# Substitutions in a minibinder against an FxLYD domain-containing protein

The starting design was a helical, 93-residue minibinder lying across the strands of an FxLYD domain-containing protein from Salinigranum sp. XZGYJ-43. All structures and binding effects here were computed, not measured.

Target sequence: MDRRGFLRATGATLAATTASAAAGCQGVRPEPDLDWSYDYGAVEKDDVGVVRLVGTATNSGEVALPAAELVAHLLDDQGEVLSQRVAEFEHLARGEEAPFDLDFRLPLDRFRRVDGAVLSPRFPG

Starting design: QIPTDKEIEKMSKKELIEEILKRLPDFKEYAKKASRSVFLVFAVGAIKYYEKRKGKPVTIEEIKEKLEKTKKEYPDSDFIEFYEFMLKNLKKQ

Here is the predicted structure of the unmutated complex.
């Protein structure tokens, strides 16, 4: 029997939570999720720009994560992807934190175009 | 107000859908199938294409070029899906 599911709660959390407790938690598939925070650093060094994202990810979902990724994209102001790096995590228990440190090395003409980053989670496997 | 990238990253699924629909109304049907990763990418992408362009029109040729560059350099990027969505939207006109 697959017991990895929970009802996702919104403004009706009490009803779903109560039913789940009374029913013994059968048949609902839990969802993987990550929360994260990071500091953004940027420095020019010779002919290279370096963007560095240093932070933590937390398993905020309902299941242990044998694997997870944070995919980070650097974009310009026209929506072009300038660089991509991936932080990989293994064996994150529910509520567990893990550090990440992503280092983007760009030619200066690309570096000077950077207009932000977007991080998004993936759950391989 | 135009949310920053950091503000977008902290938004709920509902808030992300609202931000996307302000700029990409055809996303409504797509939203039923999309993951949080897709919502984050589409929200940031839509802002770049519709708020930060200072009146420059979005063209099919521009999106094709970004799509091909990203496929070549980062073939697993979720922005490929965003660019493909944008192309389909522009070609319906």
């Amino acid at each position: 029997m697959d017991r990895r599911g929970f009802l996702r709660a919104t403004g009706a959390t009490l009803a779903a939570t109560t039913a789940s407790a009374a029913a013994g938690c059968q048949g609902v598939r839990p969802e993987p999720d990550l929360d994260w925070s990071y500091d953004y650093g940027a420095v020019e060094k010779d002919d290279v720009g370096v963007v560095r994202l240093v932070g933590t990810a937390t398993n905020s979902g309902e299941v242990a994560l044998p694997a997870a990724e944070l995919v980070a994209h650097l974009l310009d102001d026209q929506g072009e992807v300038l660089s991509q790096r991936v932080a990989e995590f293994e064996h994150l228990a529910r509520g567990e934190e893990a550090p990440f440190d992503l280092d983007f090395r760009l030619p200066l003409d690309r570096f000077r175009r950077v207009d932000g980053a977007v991080l998004s989670p993936r759950f391989p496997g | 107000q135009i949310p920053t990238d950091k503000e977008i990253e902290k938004m709920s699924k509902k808030e992300l859908i609202e931000e996307i629909l302000k700029r990409l109304p055809d996303f409504k049907e797509y939203a039923k199938k999309a993951s949080r990763s897709v919502f984050l990418v589409f929200a940031v992408g839509a802002i770049k294409y519709y708020e930060k362009r200072k009146g420059k029109p979005v063209t099919i040729e521009e999106i094709k070029e970004k799509l091909e560059k990203t496929k070549k350099e980062y073939p697993d990027s979720d922005f490929i899906e965003f660019y493909e969505f944008m192309l389909k939207n522009l070609k319906k006109q």

Target residues are always labelled as such; all others belong to the binder. Helix 4 laid Leu40 against target Trp36 and Ser120, and Lys48 against target Leu75 and Asp115. From helix 6, Phe79 covered a largely nonpolar patch while Tyr83 hydrogen-bonded to the target backbone. Helices 1 and 5 and the loops added further contacts.

Each new design was compared with the working design, the best so far, and replaced it only if predicted to be better.

## Ser77Thr

Ser77Thr yielded a much looser predicted binder. The loop serine had touched and hydrogen-bonded to target His73, but with threonine no reliable binding position emerged. The extra methyl group may not have fitted there.

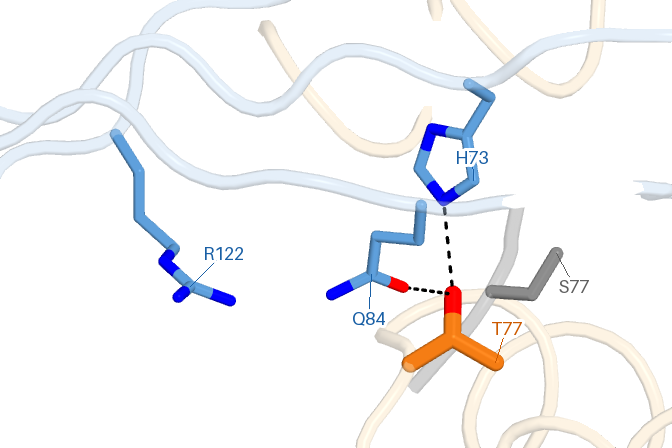
Ser77Thr, with the old side chain gray, the new one orange, and target His73, Gln84 and Arg122 blue. In every panel, a dashed line is a polar contact in that particular model; the text follows the consensus of the predictions, so the two can differ.

## Tyr74Phe

Predicted binding strength for Tyr74Phe seemed level with the working design. The loop ring still lay against target Val81, Ser83 and Gln84 and added target Leu82, while Ser37 gained a hydrogen bond to the backbone of target Pro121. The hydroxyl appeared dispensable.

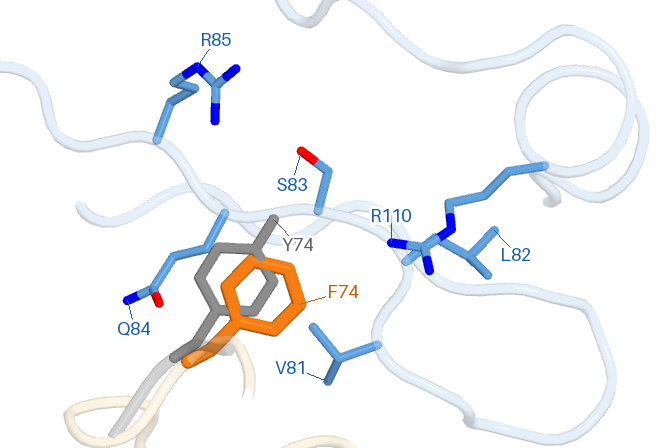
Tyr74Phe beside target Val81, Leu82, Ser83 and Gln84.

## Lys91Glu

With Lys91Glu, the binder was expected to hold the target much as before. Neither residue at this helix 6 position made a lasting target contact, which probably explains why reversing the charge mattered little.

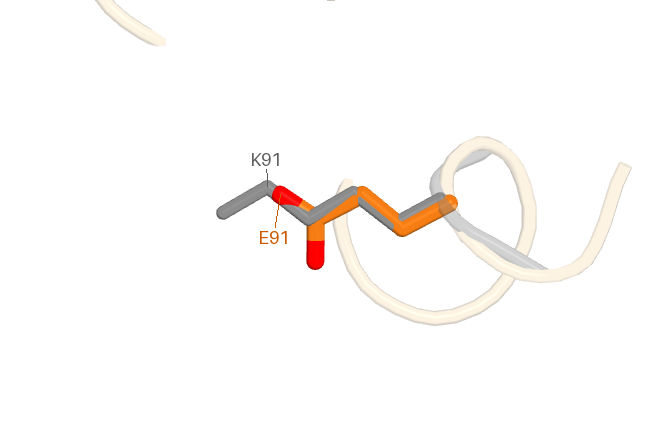
Lys91Glu, with no target residue near enough to draw.

## Asp5Leu

Asp5Leu was expected to weaken the complex. In helix 1, aspartate had only grazed target Asp115, Gly116 and Ala117, whereas leucine settled against that glycine. Lys66 gained a salt bridge to target Glu80 but left target Gln78 and Gly79, and Lys48 lost its hydrogen bond to the backbone of target Asp115. The losses apparently outweighed the gains.

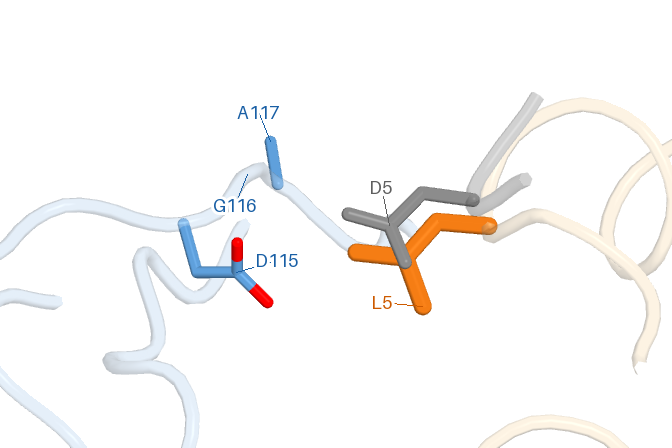
Asp5Leu near target Asp115, Gly116 and Ala117.

## Lys48Leu

In the predictions, Lys48Leu seemed to bind far less strongly than the working design. Lysine had rested on target Leu75, Asp77 and Gly79, holding target Asp115 through a salt bridge and a backbone hydrogen bond. The variant could not be placed with confidence, plausibly because leucine can supply neither polar link.

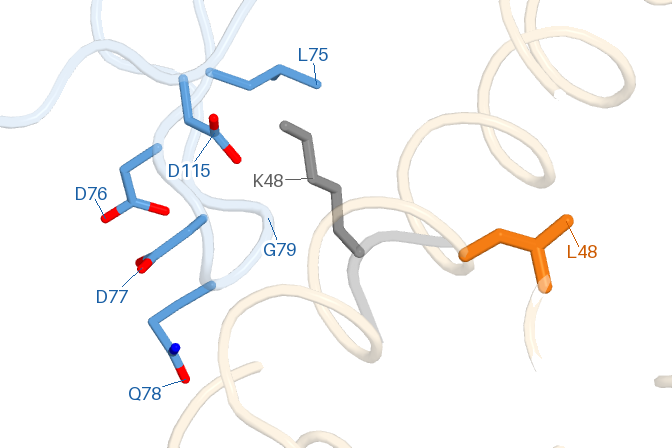
Lys48Leu laid onto the earlier design's pose, near target Leu75, Asp77, Gly79 and Asp115.

## Phe79Tyr

Phe79Tyr gave a far looser binder in the modelling. Phenylalanine had contacted target His73, Leu75, Val81 and Val118; tyrosine lost the last of these. The binder shifted, and Glu9 parted from target Trp36. A hydroxyl is costly to bury without a partner, and probably suited this patch poorly.

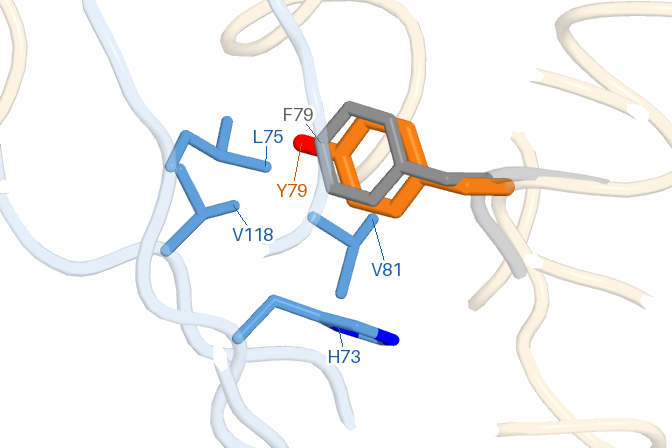
Phe79Tyr with target His73, Leu75, Val81 and Val118, the old binder laid onto the new pose.

## Arg53Lys

Computed binding strength for Arg53Lys was far below that of the working design. The loop arginine had hydrogen-bonded to target Gln78, which lysine scarcely reached. The binder moved, and Lys48 came away from target Asp77 and Gly79. Since charge was preserved, arginine's reach and bonding geometry likely mattered.

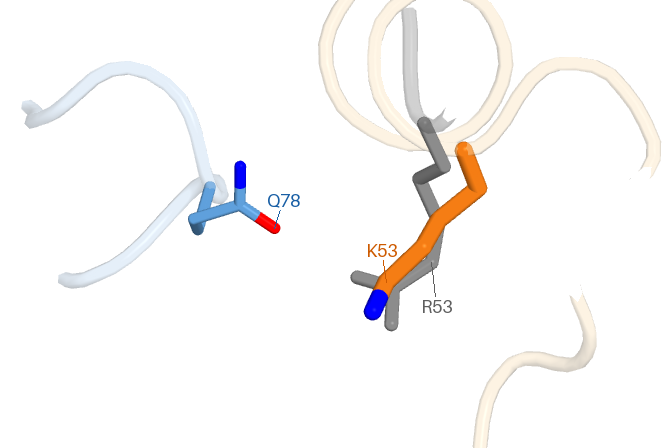
Arg53Lys with target Gln78, the old binder laid onto the new pose.

## Phe79Lys

With Phe79Lys, the binder was predicted to bind much less avidly. No dependable arrangement of the complex remained. As with tyrosine, the patch around target Leu75, Val81 and Val118 seemed to reject a polar group, this time a charged one.

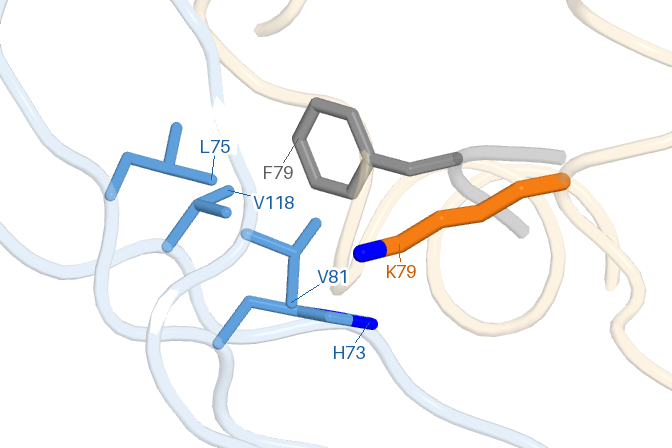
Phe79Lys laid onto the earlier design's pose, among target His73, Leu75, Val81 and Val118.

## Glu9Trp

Glu9Trp was expected to weaken the complex. From helix 1, glutamate had hydrogen-bonded to target Trp36 and Tyr38 and the backbone of target Leu119. Tryptophan kept only the packing against target Trp36, and Arg36 and Lys48 also lost contacts. Bulk was apparently a poor exchange for hydrogen-bond acceptors.

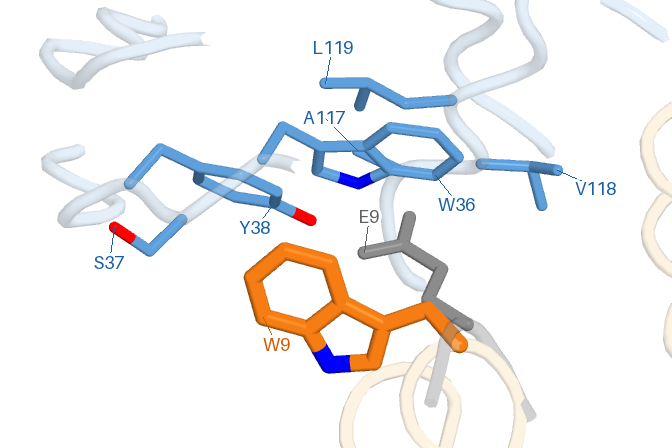
Glu9Trp beside target Trp36, Tyr38 and Leu119.

## Tyr83Phe

As modelled, Tyr83Phe seemed to bind far less strongly than the working design. Tyrosine had hydrogen-bonded to the backbone of target Gly79 and Val81, and without its hydroxyl the binder found no convincing placement. Unlike the hydroxyl of Tyr74, this one appeared to be an anchor.

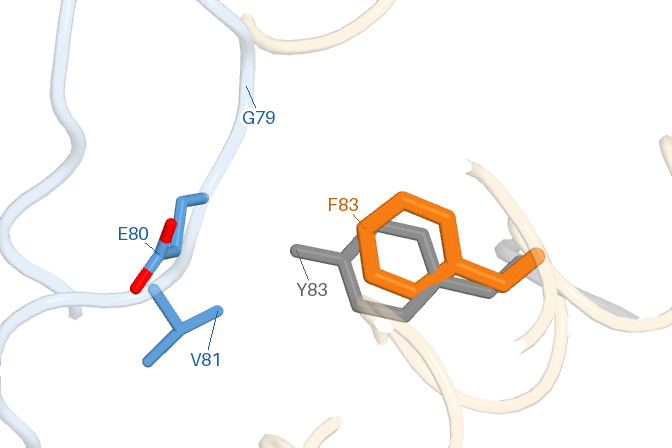
Tyr83Phe laid onto the earlier design's pose, near target Gly79, Glu80 and Val81.

## Leu40Glu

Leu40Glu yielded a much looser predicted binder. Leucine had nestled against target Trp36 and Ser120, while glutamate made no stable contact, probably because its charge resisted burial. The binder shifted, and Arg36, Ser37 and Tyr83 each lost a hydrogen bond to the target.

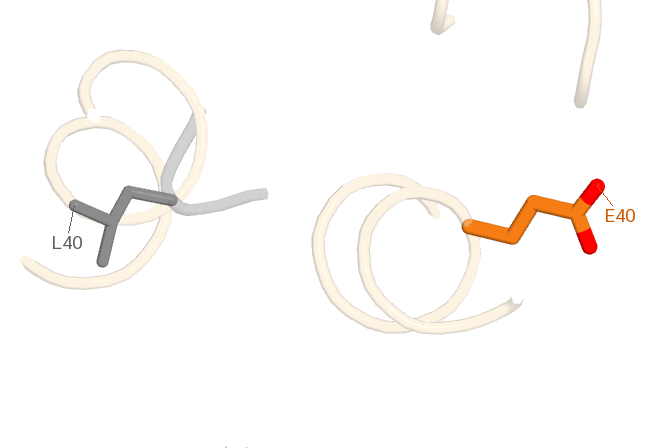
Leu40Glu, the old binder laid onto the new pose, with no target residue near enough to draw.

## Glu81Leu

Predicted binding strength for Glu81Leu was higher, and this variant replaced the start as the working design. Neither residue steadily touched the target, so the contacts did not explain the gain. Leucine may have steadied helix 6, which carried Phe79 and Tyr83.

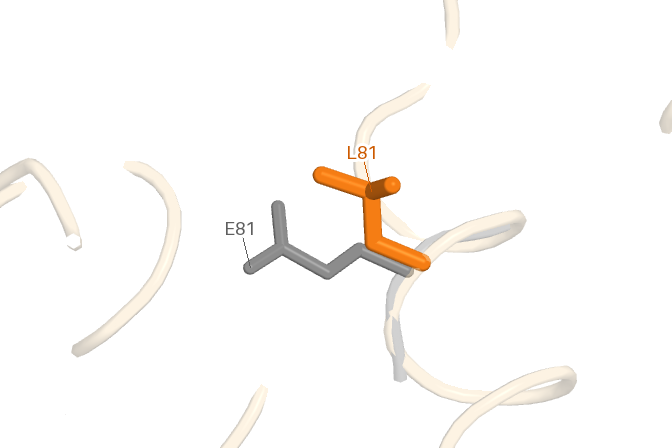
Glu81Leu, with no target residue near enough to draw.

## Phe79Val

With Phe79Val, the new working design was predicted to bind far less avidly. Valine reached target His73 and Val81 but not target Leu75 or Val118. The binder moved, and Lys48 and Lys66 lost packing, although Glu9 and Lys48 gained hydrogen bonds. Taken with tyrosine and lysine, this suggested that the position needed both size and nonpolar character.

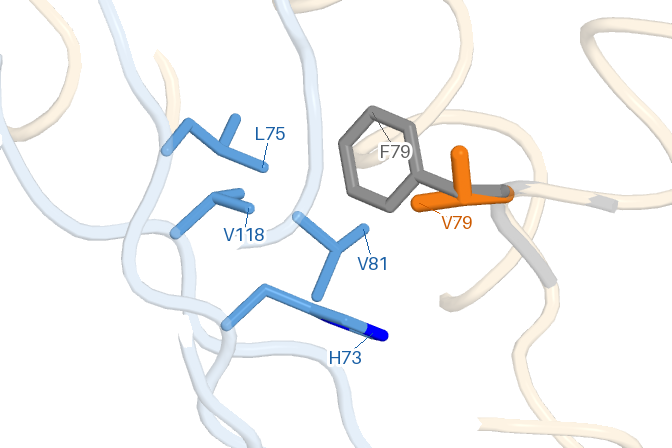
Phe79Val among target His73, Leu75, Val81 and Val118.

## Ser37Asn

Ser37Asn was expected to leave the complex about as strong. This helix 4 position traded a hydrogen bond to target Ser120 for packing against target Pro121, while Glu9 gained contacts with target Tyr38 and Val118. The changes may have cancelled out, and serine stayed.

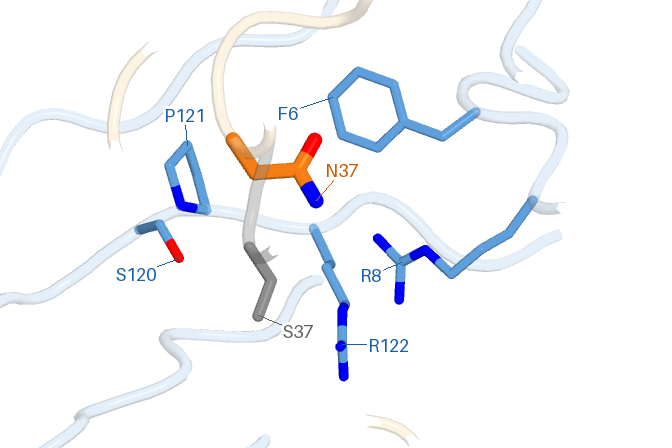
Ser37Asn near target Ser120, Pro121 and Arg122.

## Tyr74Phe alongside Glu81Leu

Tyr74Phe again seemed, in the predictions, to bind about as strongly as the working design. The ring kept its partners and added target Leu82, and Glu9 gained a hydrogen bond to target Tyr38. Either aromatic residue appeared adequate, and tyrosine was retained.

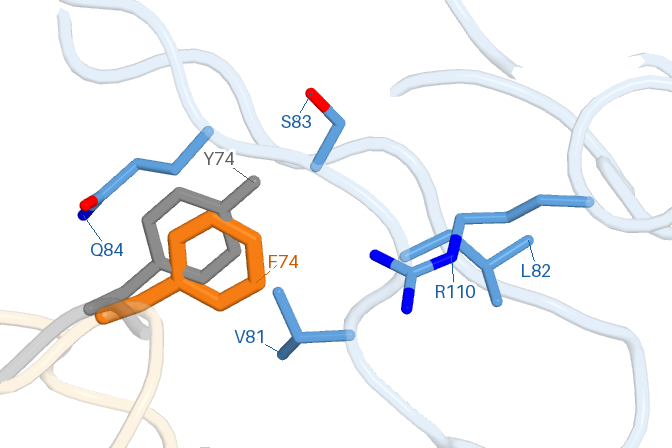
Tyr74Phe with target Val81, Leu82, Ser83, Gln84 and Arg110.

## Tyr49Phe

Tyr49Phe yielded a tighter predicted binder and joined Glu81Leu in the working design. Both rings lay against target Gln78 and Gly79 from helix 4. Glu9 gained a hydrogen bond to target Tyr38, but that had also happened in designs that did not improve, so the contacts offered no clear explanation. Removing a hydroxyl with no target partner may have made the ring easier to bury.

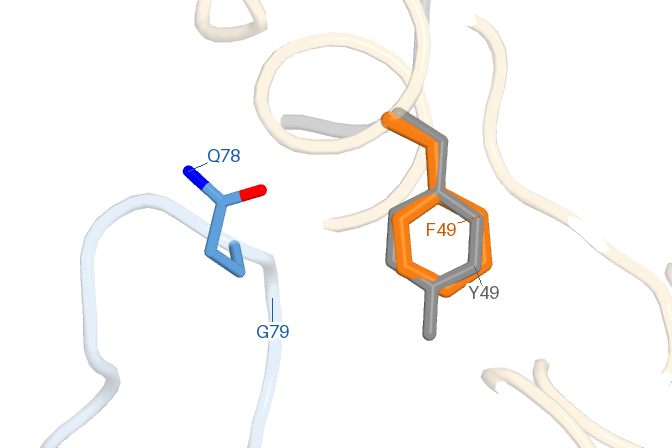
Tyr49Phe beside target Gln78 and Gly79.

## Lys48Gln

Computed binding strength for Lys48Gln was lower than for the working design. Glutamine still touched target Gly79 and hydrogen-bonded to the backbone of target Asp76, but gave up target Leu75, Asp77 and Asp115. Lys66 and Ser77 also lost packing, while Glu9 gained some. Both neutral replacements had now fared worse, suggesting that the salt bridge mattered, with glutamine's polarity perhaps softening the loss.

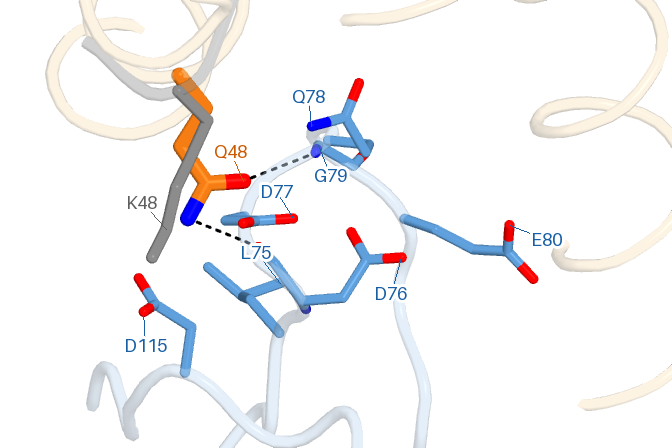
Lys48Gln near target Leu75, Asp76, Asp77, Gly79 and Asp115.

## Thr70Pro

With Thr70Pro, the binder was expected to bind much less avidly. Threonine had leaned on target Val81, whereas proline made no lasting contact. Glu9, Lys13 and Lys48 lost polar links, despite new packing by Asp5 and Glu9. Proline lacks a backbone amide hydrogen and probably distorted helix 5.

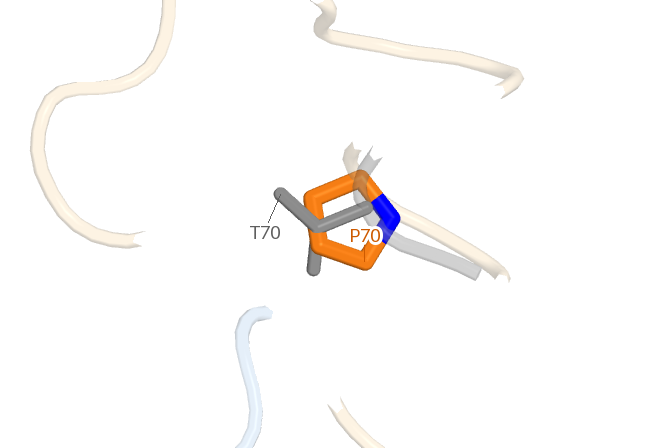
Thr70Pro, the old binder laid onto the new pose, with no target residue near enough to draw.

## The final design: Glu81Leu and Tyr49Phe

The best design overall carried Glu81Leu and Tyr49Phe. It was predicted to bind far better than the start, with a confidently modelled interface.

Final sequence: QIPTDKEIEKMSKKELIEEILKRLPDFKEYAKKASRSVFLVFAVGAIKFYEKRKGKPVTIEEIKEKLEKTKKEYPDSDFILFYEFMLKNLKKQ

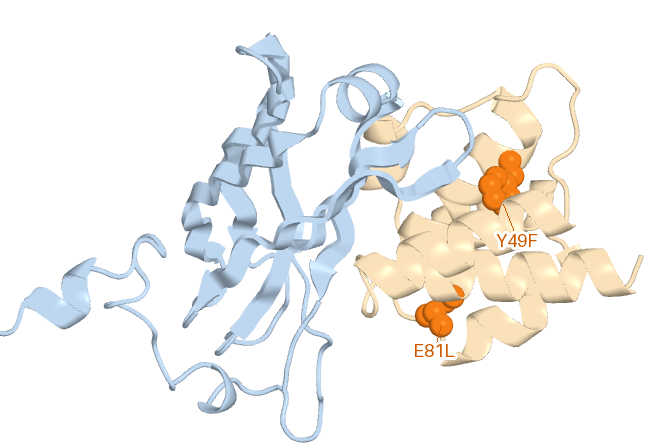
The final complex, target pale blue and binder pale orange, with the Glu81Leu and Tyr49Phe side chains as orange spheres.

## What this target wants from a binder

The predictions favored a large nonpolar ring at position 79 over target Leu75, Val81 and Val118, leucine at 40 against target Trp36, and phenylalanine at 49 against target Gln78 and Gly79. Away from the interface, they preferred leucine to glutamate at 81.

Around that packing they favored precise polar partners: Tyr83 for the backbone of target Gly79 and Val81, Lys48 for target Asp115, Arg53 for target Gln78, the small Ser77 for target His73, and Glu9 for target Trp36 and Tyr38. Positions 37, 74 and 91 tolerated the substitutions tried.

The predictions argued against adding polarity at 40 or 79, shrinking 79, placing leucine at 5 and putting proline at 70. Even conservative substitutions carried large predicted costs at 53, 77 and 83, where the original side chains had hydrogen-bonded to the target.